User: The target is coenzyme PQQ synthesis protein D (PqqD) from Actinomycetes.

Target sequence: MTLSSDVTVTDTGTGMVLLNERTGRYWTLNGTGRTVVRALMSGRPVQDAVDELTTLHPAYAERVAEDVEALLTSLVEAKVVLS

Starting minibinder: PPSSPTKRRVATFLVRHFIPFVEELLRGTGPGPQERPLEEVLGEDFEEEEWSKVTLSREEIEEAIAAEEGVSPRTRSIVLEIMLRVARWLKRLQ

Structure prediction before any mutation:
Amino acid sequence: MTLSSDVTVTDTGTGMVLLNERTGRYWTLNGTGRTVVRALMSGRPVQDAVDELTTLHPAYAERVAEDVEALLTSLVEAKVVLS
Amino acid sequence: PPSSPTKRRVATFLVRHFIPFVEELLRGTGPGPQERPLEEVLGEDFEEEEWSKVTLSREEIEEAIAAEEGVSPRTRSIVLEIMLRVARWLKRLQ
């Protein structure tokens, strides 16, 4: 699972903007989404991002995993992420 | 090729579109992940025939950003970076 080569990232430190320069679709991501994308860009497994977010937000651990899965599904559908 | 007023209108519109998104991201107060096609965004104010033939240079983008008041240097820098990427997408449509 990798970021598409058509996608450029503008990291704001607290979130991100992703643009697919071939399709003209863009995403704005909050801190949760930023954590996921940074893991992918570093070649780390998605589970590392889930673990990091779970540590930061232990009361919402189950929701974090579901939210990350939903986000990745959306990013694959938008051709931001290739699987 | 589009006239200079059309290029200016598109650049200003896009800059004004991205400024509040960047400001929300910097504050950390925006909604969760959102996707928008740039065609849809541009379609709010322009016919496809108008915007799809526009190309934007770095100088034109910088001028549009400079014209906006009350925008922090950090927001200006991030918006410039986004707009340069958008300009590459527009060029691919040619």
């Amino acid at each position: 699972m990798t970021l598409s080569s058509d996608v450029t990232v503008t990291d704001t430190g607290t979130g991100m903007v992703l643009l697919n320069e071939r399709t003209g679709r863009y995403w704005t991501l909050n801190g949760t989404g930023r954590t996921v994308v940074r893991a992918l860009m570093s070649g780390r497994p998605v589970q590392d991002a889930v673990d990091e977010l779970t540590t930061l937000h232990p009361a919402y651990a189950e929701r974090v995993a579901e939210d990350v899965e939903a986000l990745l599904t959306s990013l694959v559908e938008a051709k931001v992420v290739l699987s | 090729p589009p006239s200079s007023p059309t290029k200016r209108r598109v650049a200003t519109f896009l800059v004004r579109h991205f400024i509040p998104f960047v400001e929300e991201l910097l504050r950390g107060t925006g909604p969760g992940p959102q996707e928008r096609p740039l065609e849809e965004v541009l379609g709010e104010d322009f016919e496809e025939e108008e915007w799809s033939k526009v190309t934007l240079s770095r100088e034109e983008i910088e001028e549009a950003i400079a014209a906006e008041e009350g925008v922090s240097p950090r927001t200006r820098s991030i918006v410039l970076e986004i707009m340069l990427r958008v300009a590459r997408w527009l060029k691919r449509l040619q």

Advisor: All structures and binding effects here are inferred by computation, not measured.

User: How would binding to the target shift if the binder took on Leu25Ala?

Advisor: It is predicted to weaken, so the starting design remains the current lead. Leu25, in the binder's first helix, rests against target Thr12 and has a backbone hydrogen bond to target Thr14. Alanine keeps the bond but loses the packing, probably because it is too short. A new contact between binder Phe21 and target Val17 does not appear to compensate.

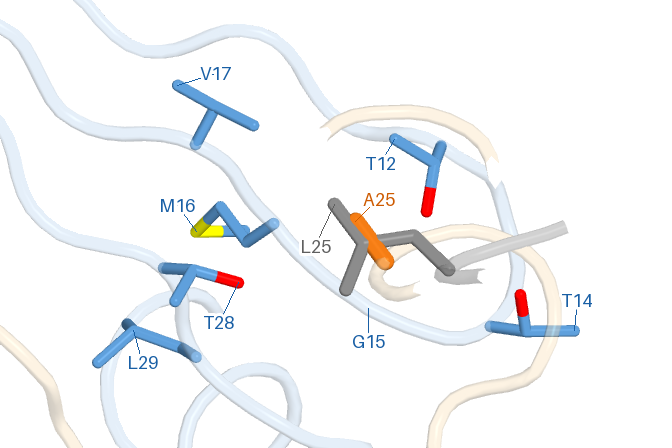
Leu25Ala near target Thr12 and Thr14, with the old side chain gray, the new one orange and target residues blue. Dashes in these pictures mark polar contacts in a single prediction; the discussion ignores those that don't recur across predictions.

User: Is it true, as my colleague thinks, that the Ile82Asn design binds more poorly than the current lead?

Advisor: Yes, the predictions agree, and Ile82 stays. From the binder's fifth helix, isoleucine lies against target Thr10 and Val17. Asparagine still meets Val17 but trades packing on Thr10 for a hydrogen bond, while binder Leu25 loses contact with target Thr12. This patch seems to prefer a nonpolar partner.

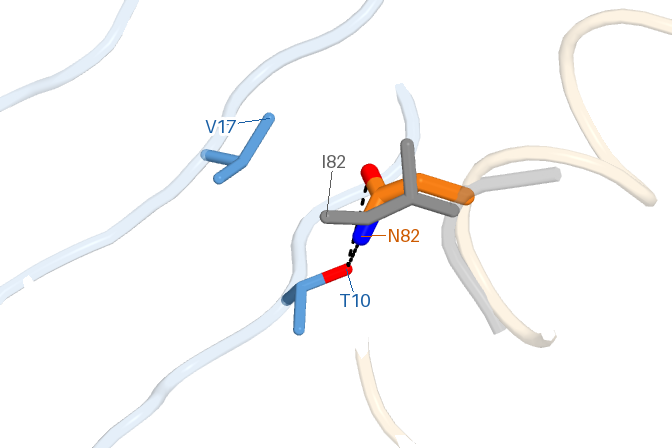
Ile82Asn beside target Thr10 and Val17.

User: Any binding penalty from Glu81Thr?

Advisor: None is predicted, and no bonus either, so the swap is not kept. At this position in the binder's fifth helix, both side chains lean on target Thr10. That contact apparently needs neither glutamate's charge nor its length.

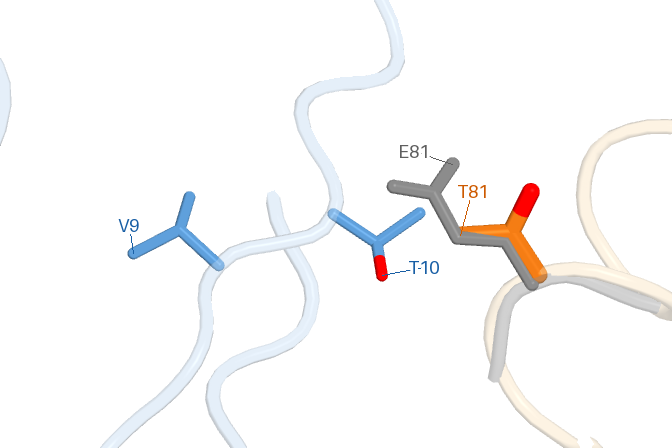
Glu81Thr beside target Val9 and Thr10.

User: Phe18Arg: good idea or bad idea for binding?

Advisor: Bad idea by the predictions: binding drops sharply, and Phe18 stays. In the binder's first helix, its ring sits against target Tyr26. The arginine design cannot be placed reliably on the target, so its contacts are unknown. Putting a charge in a nonpolar contact is a plausible cause.

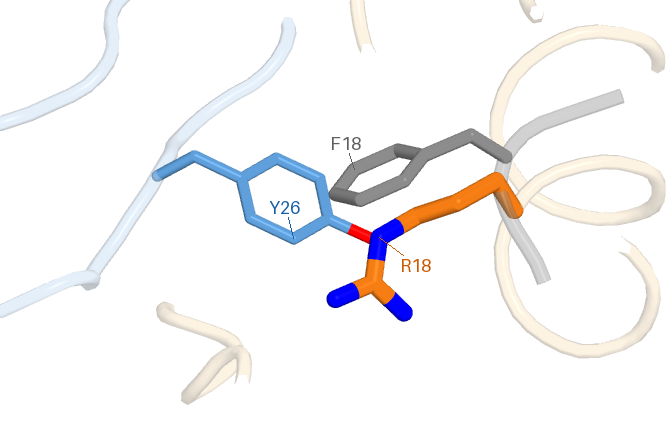
Phe18Arg beside target Tyr26.

User: Determine whether binding rises after Leu25Thr.

Advisor: No, predicted binding stays flat, and the current lead keeps leucine. Threonine preserves the backbone hydrogen bond to target Thr14 and the packing against target Thr12, and also touches target Gly15. Set beside alanine, this suggests that reaching Thr12 matters at this stage, and that a small branched side chain is enough.

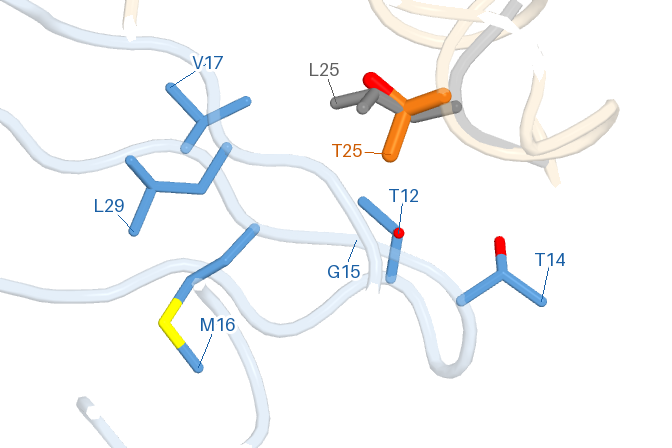
Leu25Thr near target Thr12, Thr14 and Gly15.

User: Following Pro33Met, how does the binder compare with the current lead?

Advisor: It is predicted to bind far better and becomes the current lead. Pro33, on the binder's strand, touches target Leu29 and Leu71. Methionine keeps those contacts and extends to Trp27 on a target strand and Ser74 and Leu75 on a target helix. Its long, flexible side chain probably fills this largely hydrophobic pocket more fully. Binder Gly32 also gains a backbone hydrogen bond with target Asn30, extending the pairing between the chains.

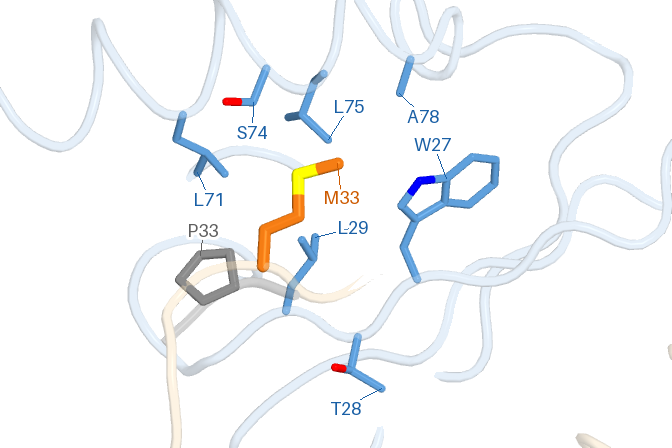
Pro33Met among target Trp27, Leu29, Leu71, Ser74 and Leu75.

User: How would binding shift if this new lead took on Arg85Asn?

Advisor: It is expected to weaken, so Arg85 stays. From the binder's fifth helix, arginine lies along target Thr8 and hydrogen-bonds to the backbone of target Val9. Asparagine replaces both interactions with a hydrogen bond to Thr8. Its shorter reach may be the cost in this particular design, though the contacts alone do not establish that.

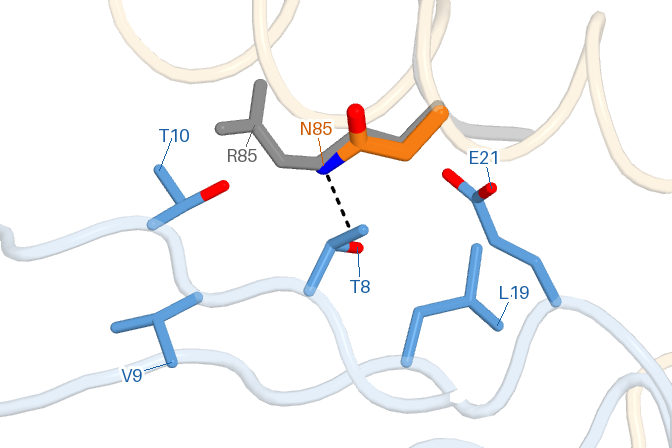
Arg85Asn near target Thr8, Val9 and Thr10.

User: My colleague thinks Met33Tyr binds more poorly than the current lead. Is that so?

Advisor: Yes, computed binding is weaker, and Met33 stays. Tyrosine still contacts target Trp27, Leu29, Leu71 and Ser74, and adds a hydrogen bond to Trp27, but it loses target Leu75. A rigid ring with a polar tip probably fits the pocket less well than a flexible chain.

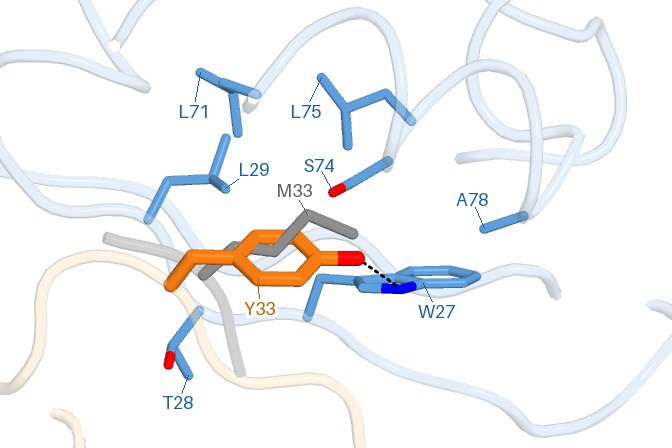
Met33Tyr among target Trp27, Leu29, Leu71, Ser74 and Leu75.

User: Does Pro37Ser carry a binding penalty?

Advisor: None; it brings a predicted bonus and joins Met33 in the current lead. Pro37, on the binder's strand, rests on target Arg25, whereas serine only grazes target Gly24, Arg25 and Tyr26. Elsewhere, binder Glu35 now packs against Arg25, and binder Phe21 against target Val17. The benefit may be indirect, with removal of proline's constrained ring letting other residues settle.

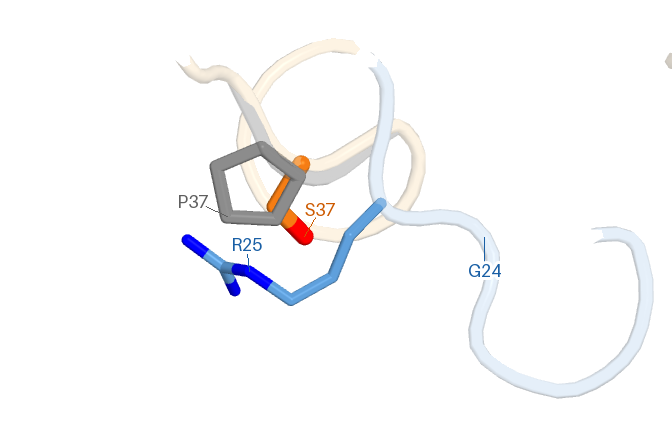
Pro37Ser beside target Gly24 and Arg25.

User: Is Glu35Ser a good or a bad idea for binding?

Advisor: Neither, really. Modelled binding holds steady, so Glu35 stays. On the binder's strand, glutamate packs against target Arg25 and Trp27, with a salt bridge to the first and a hydrogen bond to the second. Serine hydrogen-bonds to both and still lies against Trp27, which apparently makes the salt bridge dispensable.

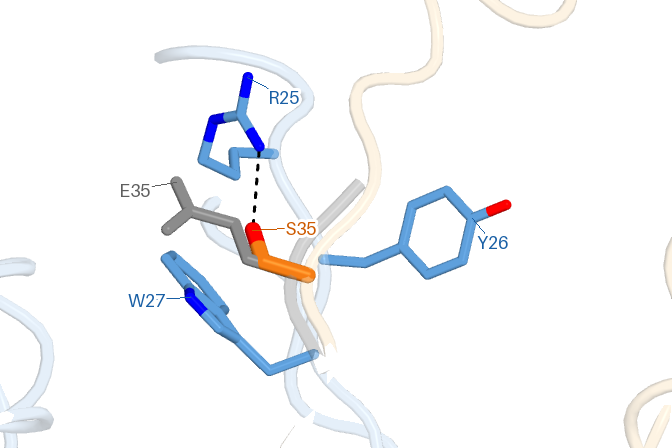
Glu35Ser near target Arg25, Tyr26 and Trp27.

User: Determine whether binding rises after Phe21Val.

Advisor: Yes, predicted binding rises, and the swap enters the current lead. Phe21, in the binder's first helix, presses on target Val17, Tyr26 and Thr28, while valine only brushes the last two. However, binder His17 gains packing against Tyr26, and binder Leu25 against Thr28. The bulky ring may have kept these neighbours from seating closely.

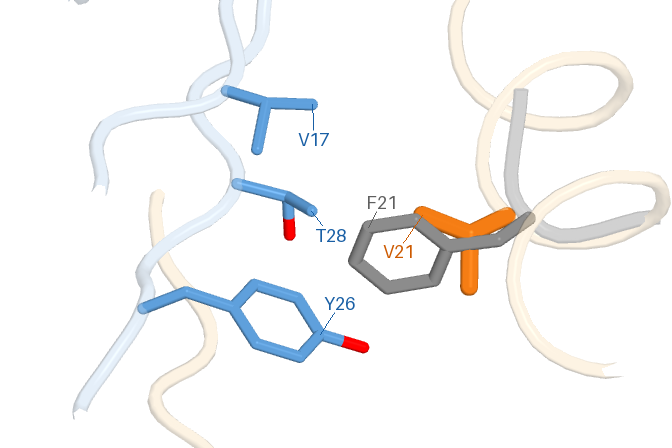
Phe21Val near target Val17, Tyr26 and Thr28.

User: After Phe18Leu, how does binding compare with the current lead?

Advisor: It is computed to be comparable, and Phe18 is retained. Leucine makes only glancing contact with target Tyr26, where phenylalanine packs against it. An aromatic ring therefore seems optional here, and arginine's trouble more likely comes from its charge or shape than from the missing ring.

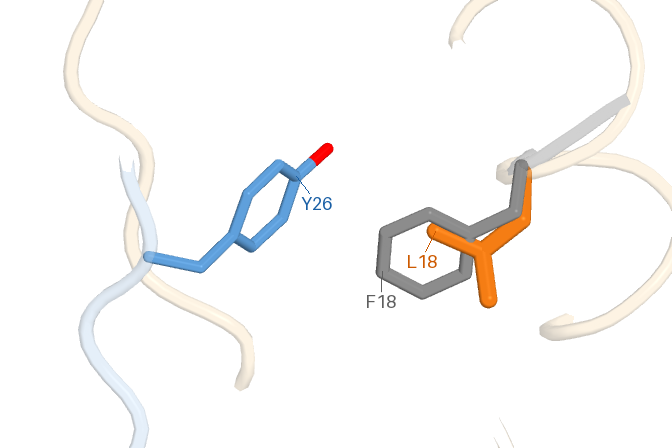
Phe18Leu beside target Tyr26.

User: How would binding shift with Val21Ile?

Advisor: It is not expected to shift, so Val21 stays. The slightly larger isoleucine sits against target Tyr26, which valine hardly reaches, but binder His17 loses its own packing on that ring. One contact seems to be traded for another.

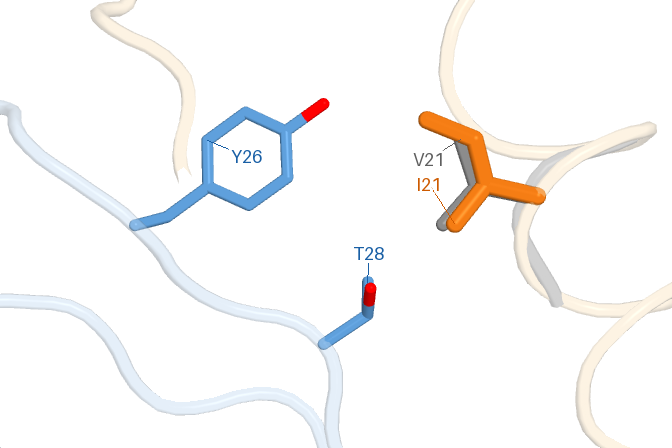
Val21Ile near target Tyr26 and Thr28.

User: My colleague expects Leu26Met to bind more poorly than the current lead. What is your opinion?

Advisor: Predicted binding is comparable, and Leu26 stays. In the current lead, this residue of the binder's first helix only skims Thr12 and Thr14 in a target loop, and methionine does the same. Binder Arg92 is no longer close to the similarly charged target Arg22, without evident benefit.

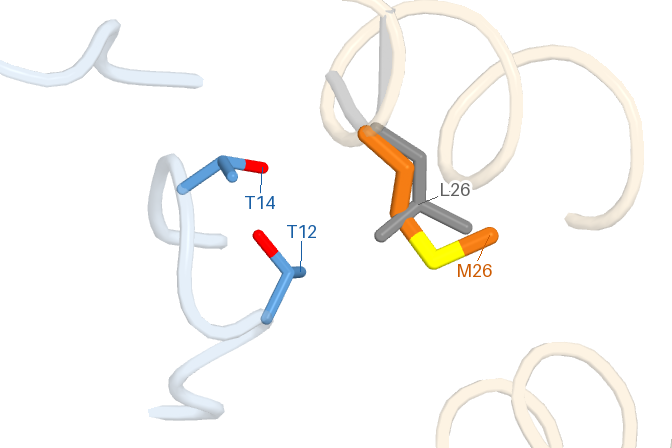
Leu26Met near target Thr12 and Thr14.

User: Any binding penalty from Arg85Asn now that the current lead carries Pro37Ser + Phe21Val?

Advisor: None is predicted this time, and no bonus, so Arg85 remains. Asparagine again exchanges packing on target Thr8 and the bond to target Val9's backbone for a hydrogen bond to Thr8. Those contacts do not explain the different outcome. Here binder Arg92 also parts from target Arg22, and less repulsion might offset a loss.

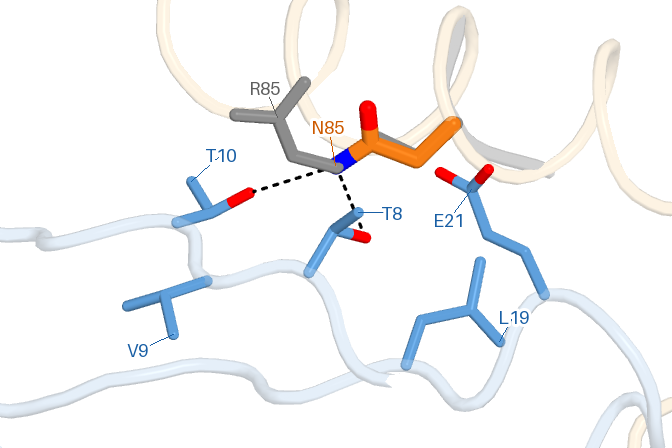
Arg85Asn beside target Thr8, Val9 and Thr10.

User: Met33Ile: good idea or bad idea?

Advisor: Neither; modelled binding holds steady, and Met33 stays. Isoleucine gives up target Ser74 but keeps target Trp27, Leu29, Leu71 and Leu75. Binder Arg92 again separates from target Arg22. Methionine and isoleucine both reach Leu75, while proline and tyrosine do not, which suggests that this part of the pocket is worth filling.

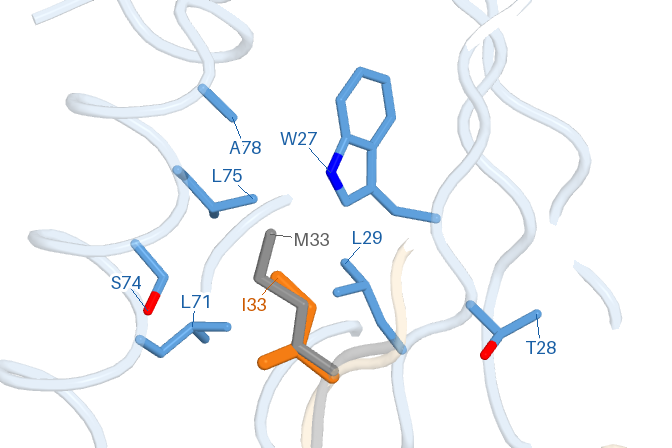
Met33Ile among target Trp27, Leu29, Leu71 and Leu75.

User: Determine whether Asp45Glu raises binding.

Advisor: No, computed binding stays flat, and the swap is dropped. Neither acidic side chain makes lasting contact with the target from this spot in the binder's second helix. Binder His17 loses its packing on target Tyr26, and binder Arg92 its proximity to target Arg22, with no apparent net effect.

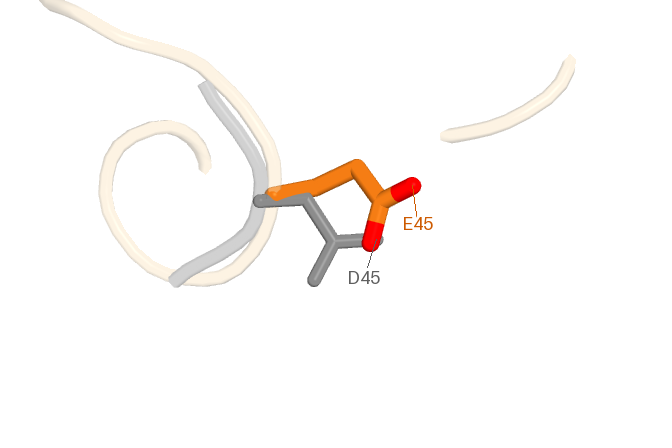
Asp45Glu, with no target residue near enough to be drawn.

User: Following Arg88Glu, how does the binder compare with the current lead?

Advisor: It is predicted to bind comparably, so Arg88 stays. In the binder's fifth helix, arginine packs against target Glu21 and forms a salt bridge with it. Glutamate keeps the packing but puts like charges together, which would normally be costly. New packing of binder Arg92 against Glu21 may compensate, or the salt bridge may contribute little.

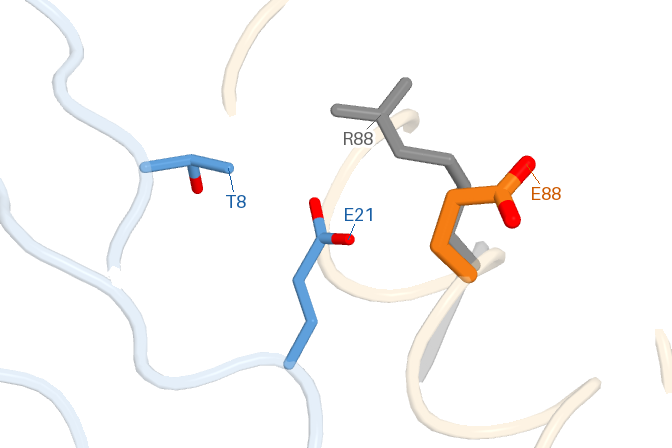
Arg88Glu near target Thr8 and Glu21.

User: Which design is best overall?

Advisor: The one carrying Phe21Val + Pro33Met + Pro37Ser. It is predicted to bind far better than the start, and its interface is modelled with confidence.

Its sequence: PPSSPTKRRVATFLVRHFIPVVEELLRGTGPGMQERSLEEVLGEDFEEEEWSKVTLSREEIEEAIAAEEGVSPRTRSIVLEIMLRVARWLKRLQ

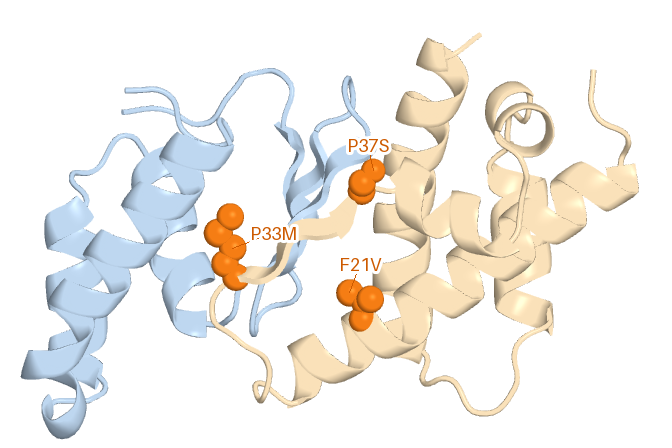
The whole complex, with the target pale blue, the binder pale orange and the side chains changed by Phe21Val + Pro33Met + Pro37Ser as orange spheres.

User: What does this target want from a binder?

Advisor: The predictions favor a strand paired with the target's own, with helices packed alongside. Binder Gly32, Gln34, Arg36 and Leu38 make backbone hydrogen bonds with target Asn30, Thr28, Tyr26 and Gly24, respectively. The largest predicted gain comes at binder position 33, facing target Trp27, Leu29, Leu71 and Leu75, where methionine or isoleucine suits the pocket.

In the binder's helices, the predictions favor nonpolar side chains: phenylalanine or leucine at 18, valine or isoleucine at 21, and isoleucine at 82. Position 25 accepts leucine or threonine. On the strand, serine is preferred to proline at 37 despite making less contact. The binder's charges at 35, 81 and 88 each appear negotiable, the conservative swaps at 26 and 45 change little, and the value of Arg85 depends on the surrounding design.

For predicted binding, the things to avoid in the binder are arginine at 18 above all, then proline at 33 or 37, tyrosine at 33, bulky phenylalanine at 21, a side chain as short as alanine at 25, and polar asparagine at 82.